The target is a helix-turn-helix domain-containing protein from Micrococcaceae: MNAQPDLTPRTVSVPEAGRILGISQTKSYELAQRGEFPVRVLQIGRMKRVSISQLEAYLNGEEALHEGSAQATA

The starting binder is a nanobody of 120 residues: QVQLQESGGGLVQAGGSLRLSCAASGSDFIIIVAGWYRQAPGKEREQVAGIIGGTRTSYADSVKGRFTISRDNDTVYLQMNSLKPEDTAVYYCAARVFLPSRGRETYVYWGQGTQVTVSS

Here is the predicted structure of the unmutated complex.
Amino acid sequence: MNAQPDLTPRTVSVPEAGRILGISQTKSYELAQRGEFPVRVLQIGRMKRVSISQLEAYLNGEEALHEGSAQATA
Amino acid sequence: QVQLQESGGGLVQAGGSLRLSCAASGSDFIIIVAGWYRQAPGKEREQVAGIIGGTRTSYADSVKGRFTISRDNDTVYLQMNSLKPEDTAVYYCAARVFLPSRGRETYVYWGQGTQVTVSS
Repeated sequence: MNAQPDLTPRTVSVPEAGRILGISQTKSYELAQRGEFPVRVLQIGRMKRVSISQLEAYLNGEEALHEGSAQATA
Repeated sequence: QVQLQESGGGLVQAGGSLRLSCAASGSDFIIIVAGWYRQAPGKEREQVAGIIGGTRTSYADSVKGRFTISRDNDTVYLQMNSLKPEDTAVYYCAARVFLPSRGRETYVYWGQGTQVTVSS
């Protein structure tokens, strides 16, 4: 059984990664420059890229709003 | 620290609409996941809608097609259309928040709730 080739890009730009995470383009660039982006930012030559699989893994790992993470209520 | 404040609740006739807002405030934070929950008297709190990142949404079966979750930066919304008396509850906003100053850790915050009452 052959693996189906991946026809989608494996990485996205910082602003596109930000859009997927719900972060404005400006904030995305600021976080990436500070090394504080939520998902690892790869430097490929002069380009900053973010792995699609790592973005999805991050979102899947953070999707729960369980009581064990509650820090404060208003 | 982050605070969530719901608004937009109130009394509405069946068939009507309400838009709830959840304003997040605090220093240097990013909402990664948000959700709206509701609790009617004598019932367990249930999630009615969730948004993960900027685009991935989910809904309880009881509200599909009538409620829409959305966000604009640090404000999360719940548009509630075709309201029914069964939708009467206290509605809570909750969010998982990324705090850049704390490395890559996230924290969950809850609002105090807003009452929605749907009269027949």

Numbering runs sequentially along each chain, not by an antibody scheme. All structures and binding outcomes here are computational estimates, and none has been measured.

The site spans target helices and loops, with hydrophobic residues (Ile23, Leu31, Pro38, Tyr58, Leu59, Leu65) among charged ones (Lys27, Arg34, Glu36, Glu62). The nanobody meets it with framework residues and all three binding loops, CDR1 to CDR3. Each trial is compared with the working design, the best so far.

## Trial 1: positions 32 and 55

Ile32→Lys + Thr55→Gln gives a better predicted binder and becomes the working design. In CDR1, Ile32 rests against target Tyr58 and Glu62. Lysine keeps that packing, while its amine adds a salt bridge to Glu62 and a hydrogen bond to the Tyr58 backbone. In CDR2, Thr55 only grazes target Arg19, whereas Gln55 lies against Ile20. The pose also shifts, and neither change can take sole credit.

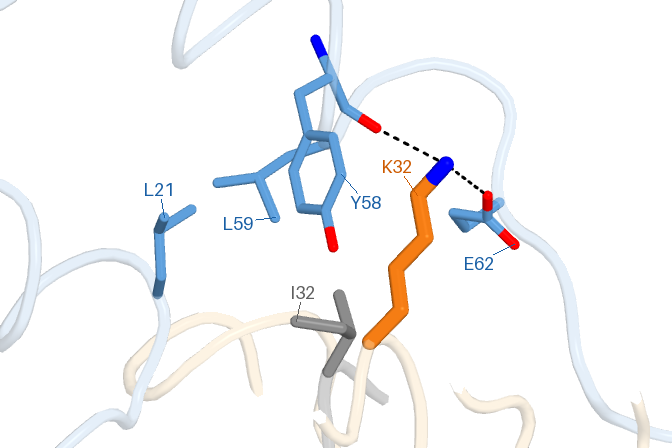
Ile32→Lys beside target Tyr58 and Glu62, with the old side chain gray, the new one orange and target residues blue. The close-ups each come from a single predicted structure, whose polar contacts are dashed; the text goes by what most predictions agree on, which may be fewer bonds.

## Trial 2: positions 94 and 109

Ala94→Asn + Tyr109→Leu ranks about the same and is not kept. In CDR3, the larger Asn94 makes fuller contact with target Leu65, while Leu109 gives up a marginal contact with target Thr73. Gains and losses elsewhere may cancel.

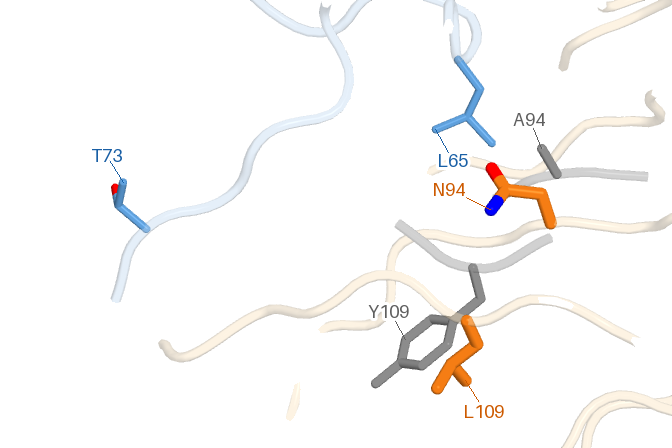
Ala94→Asn + Tyr109→Leu with target Leu65 and Thr73.

## Trial 3: position 55

Gln55→Ile is computed to be unfavorable, so glutamine stays. Both side chains touch target Ile20, but binder Lys32 loses its hydrogen bond to target Tyr58. The branched isoleucine may disturb how the loops sit.

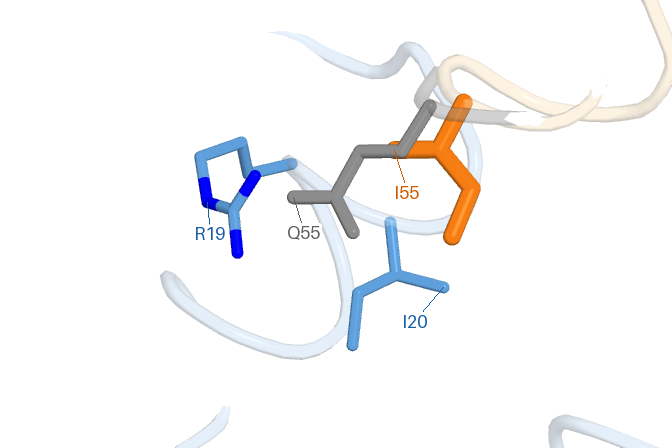
Gln55→Ile beside target Arg19 and Ile20.

## Trial 4: position 32

Lys32→Leu makes a poorer predicted binder. Leucine still meets target Tyr58 but loses the backbone hydrogen bond and the contacts with Glu62. This suggests that lysine, which is retained, contributes through its charged tip as well as its hydrocarbon stem.

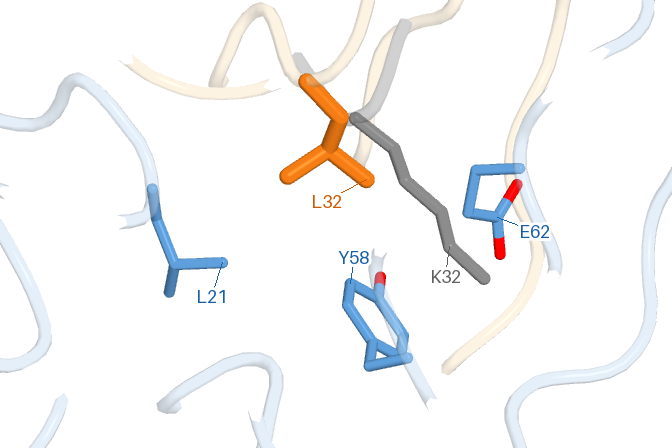
Lys32→Leu with target Leu21, Tyr58 and Glu62.

## Trial 5: position 56

With Arg56→Leu, the design ranks worse. This CDR2 arginine lies along target Leu59 and hydrogen-bonds to Asn60. Leucine, shorter and nonpolar, holds neither contact, which probably explains the decline.

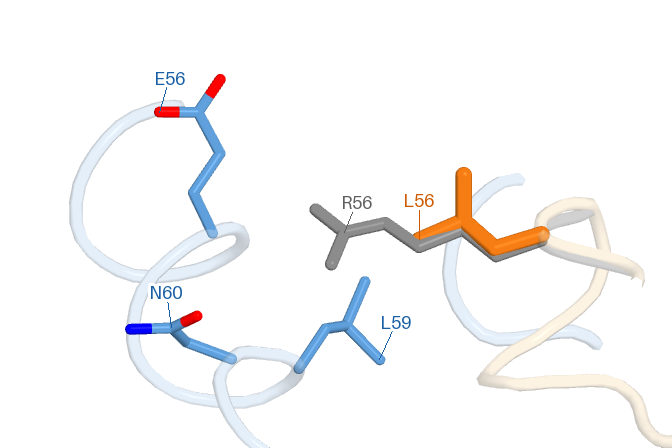
Arg56→Leu near target Leu59 and Asn60.

## Trial 6: position 56 again

Arg56→Pro ranks worse, and arginine remains. Proline loses hold of target Leu59 and Asn60, and binder Gln55 comes away from target Ile20. Like leucine, it appears to lack the necessary reach and hydrogen-bond donors.

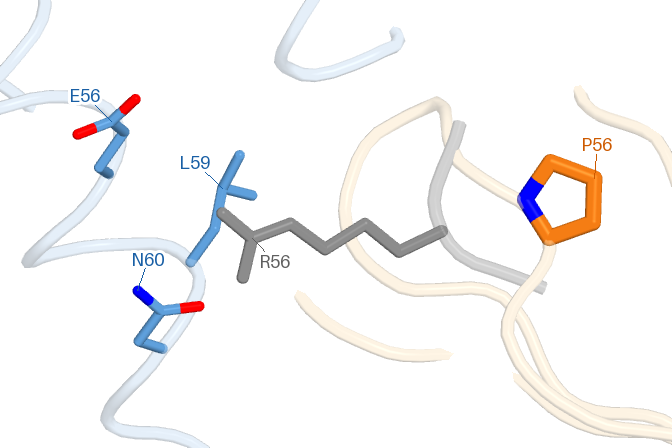
Arg56→Pro near target Leu59 and Asn60.

## Trial 7: position 28

Asp28→Ser is computed to be favorable and joins the working design. In CDR1, aspartate forms a salt bridge with target Arg34 but also sits near the negative Glu36. Neutral serine gives up the bridge and hydrogen-bonds to Glu36 instead. Replacing repulsion with a hydrogen bond apparently outweighs the lost ion pair.

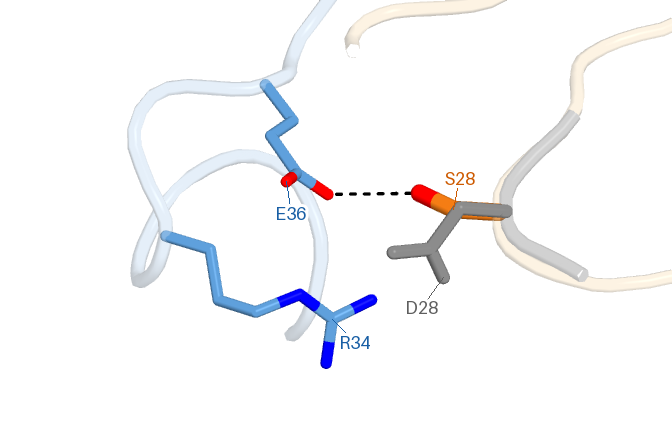
Asp28→Ser with target Arg34 and Glu36.

## Trial 8: position 53

Gly53→Asn ranks far worse and is discarded. This CDR2 glycine skims target Ile20, Leu21, Gly22 and Leu59. The variant cannot be placed reliably on the target, so its contacts are unknown. There may be no room for a side chain, or the loop may need glycine's backbone freedom.

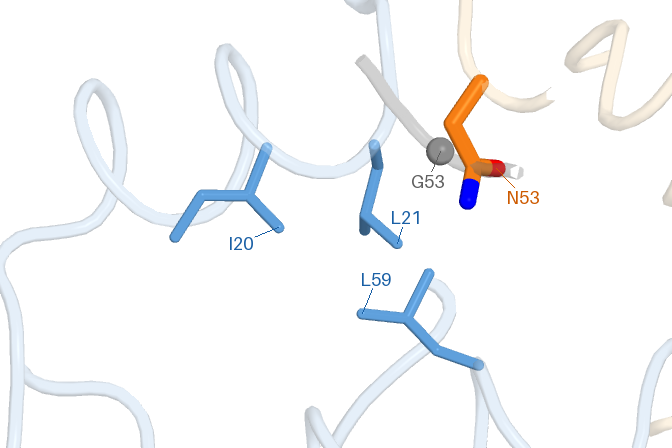
Gly53→Asn with target Ile20, Leu21 and Leu59.

## Trial 9: position 54

Gly54→Arg yields a poorer predicted binder, so glycine stays. The backbone hydrogen bond to target Ile20 survives, and arginine adds packing against Arg19 and Gly22 and a hydrogen bond to the Arg19 backbone. However, it brings positive charge close to Arg19, and binder Tyr37 and Arg96 lose contacts with target Leu65. These costs plausibly exceed the gains.

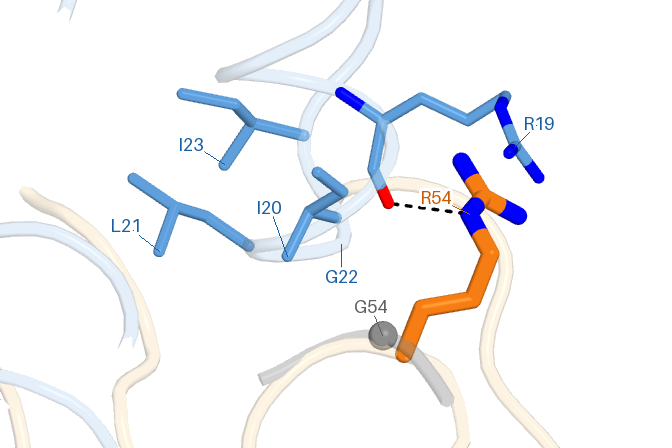
Gly54→Arg beside target Arg19, Ile20 and Gly22.

## Trial 10: position 58

Ser58→Phe leaves the ranking essentially unchanged and is not adopted. Serine has no lasting target contact, while phenylalanine reaches from CDR2 to target Glu63. Binder Arg56 and Arg96 lose packing, perhaps offsetting the gain.

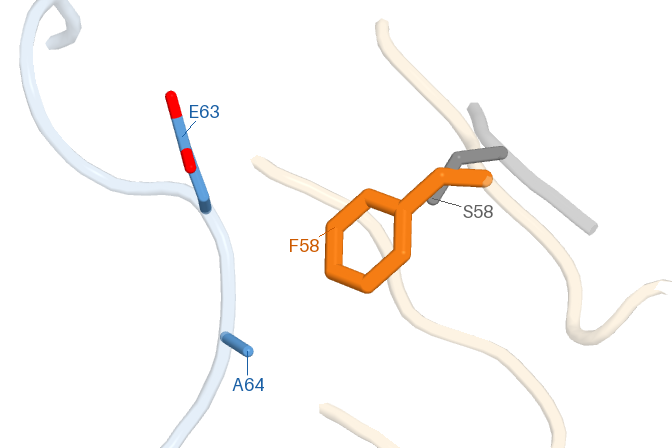
Ser58→Phe near target Glu63 and Ala64.

## Trial 11: position 35

Gly35→Ala is computed to be roughly neutral, and the working design stands. With or without the methyl group, this CDR1 position only brushes target Leu65. Binder Arg96 loses its packing there at no evident cost.

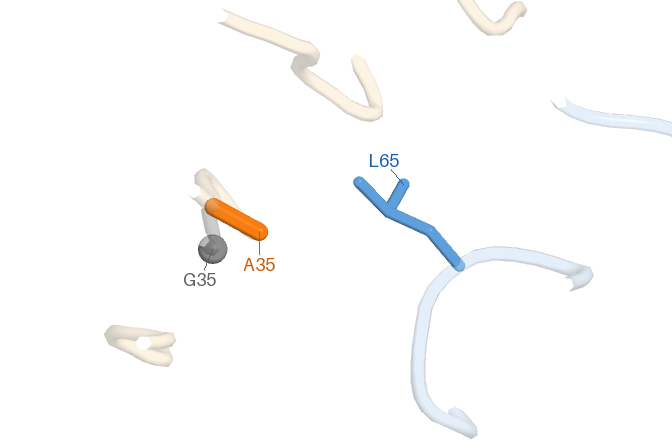
Gly35→Ala near target Leu65.

## Trial 12: positions 53 and 56

Gly53→Arg + Arg56→Val is a far poorer predicted binder and is dropped. No dependable complex emerges to explain it. The pair removes both the glycine close to target Leu21 and the arginine bonded to target Asn60. Each position has already proved sensitive, so either or both could be responsible.

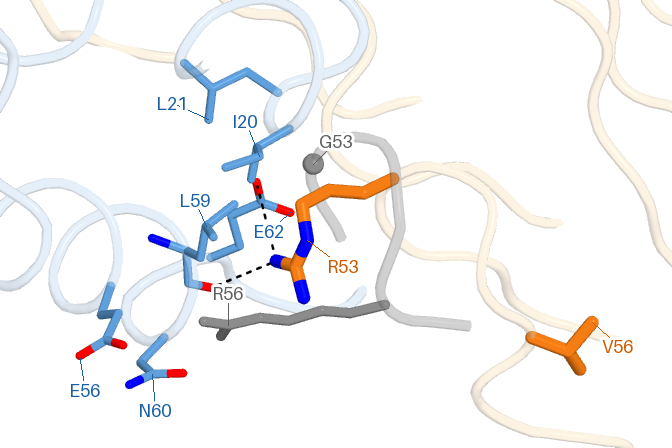
Gly53→Arg + Arg56→Val with target Ile20, Leu21, Leu59 and Asn60.

## Trial 13: position 31

Ile31→Leu ranks about level with the working design and is set aside. Both isomers make only glancing contact from CDR1 with target Leu21. New packing between binder Ile52 and target Glu63 brings no clear benefit.

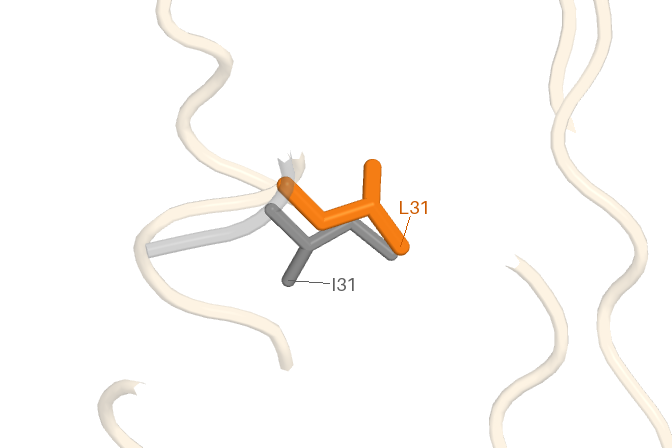
Ile31→Leu, with no target residue close enough to be drawn.

## Trial 14: position 32 revisited

Lys32→Tyr is computed to be strongly unfavorable, and lysine stays. Tyrosine presses against target Tyr58, Leu59 and Glu62 and hydrogen-bonds to their backbones. Yet Glu62 loses its salt bridges to binder Lys32 and Arg96, and binder Ser28 loses its bond to target Glu36. As with leucine, neutral contacts seem unable to replace charge pairing here.

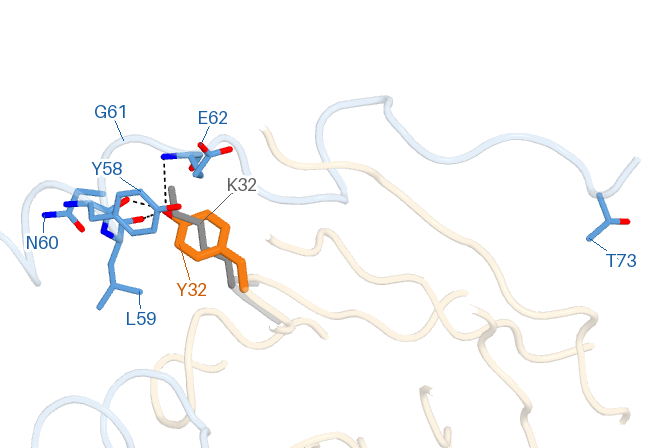
Lys32→Tyr with target Tyr58, Leu59 and Glu62.

## Trial 15: positions 31 and 100

Ile31→Trp + Pro100→Ile ranks far worse and is not carried forward. Local contacts do not explain this: Trp31 still grazes target Leu21, and Ile100 in CDR3 meets target Glu36 as proline does. Elsewhere, binder Ser28 and Lys32 lose hydrogen bonds while other contacts form. Tryptophan's bulk or the loss of proline's rigidity may reshape the loops.

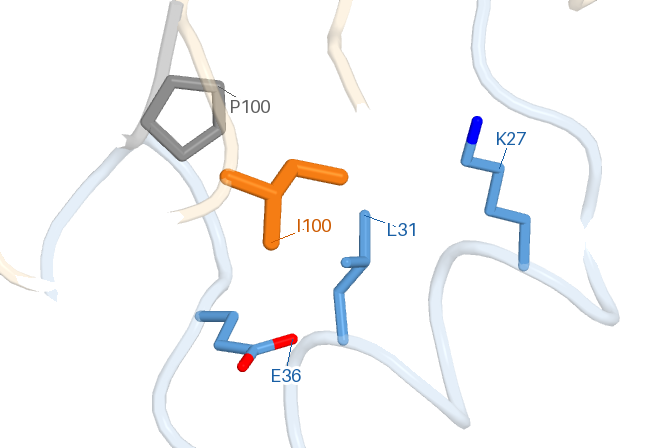
Pro100→Ile with target Lys27, Leu31 and Glu36.

## Trial 16: position 30

Ile30→Val produces a better predicted binder and is kept. In CDR1, isoleucine sits against target Ile23 and Leu31, whereas valine, one carbon smaller, meets Ile23 and Pro38. Binder Arg104 also gains a hydrogen bond to the backbone of target Phe37. The smaller side chain may let both loops settle more comfortably.

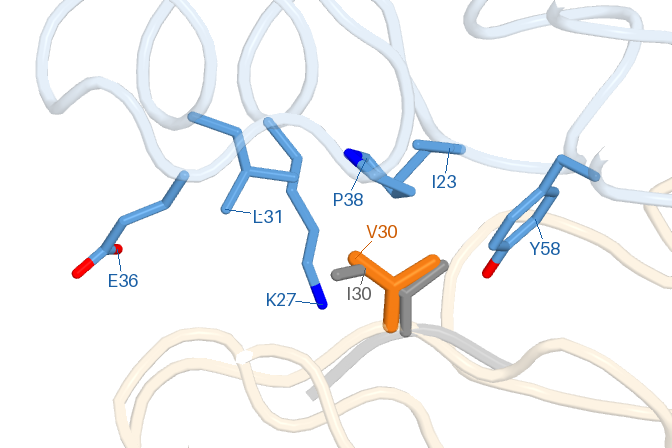
Ile30→Val among target Ile23, Leu31 and Pro38.

## What the predictions favor

The best design overall carries Asp28→Ser + Ile30→Val + Ile32→Lys + Thr55→Gln and ranks far better than the start: QVQLQESGGGLVQAGGSLRLSCAASGSSFVIKVAGWYRQAPGKEREQVAGIIGGQRTSYADSVKGRFTISRDNDTVYLQMNSLKPEDTAVYYCAARVFLPSRGRETYVYWGQGTQVTVSS

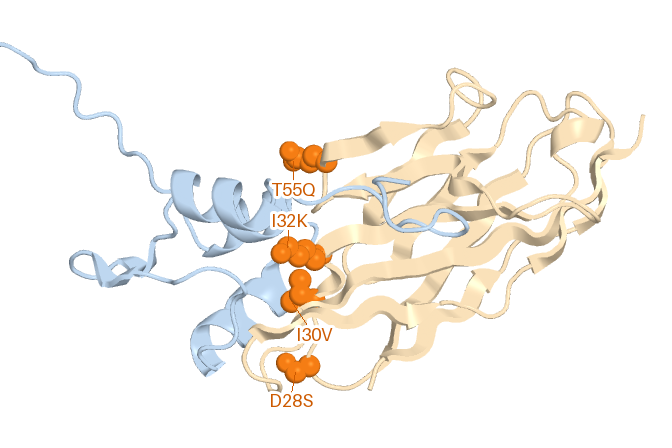
The final complex, with the target pale blue, the binder pale orange and side chains that differ from the start as orange spheres.

The predictions favor positive charge facing target Glu62, supplied by binder Lys32 and Arg96, and a small, neutral hydrogen-bonding residue at binder position 28, facing target Glu36. They prefer compact, hydrophobic valine at position 30, glutamine over isoleucine at 55, and arginine at 56 to reach target Leu59 and Asn60. Binder Tyr37, Ile52, Arg71 and Phe98 also line the modelled interface, although, like Arg96, they go untested.

The predictions argue against replacing binder Gly53 or Gly54, removing the charge at position 32, or placing like charges near target Arg19 or Glu36. Added packing alone, as with binder Phe58, brings no predicted advantage, and it appears a poor trade when the salt bridges to target Glu62 are lost.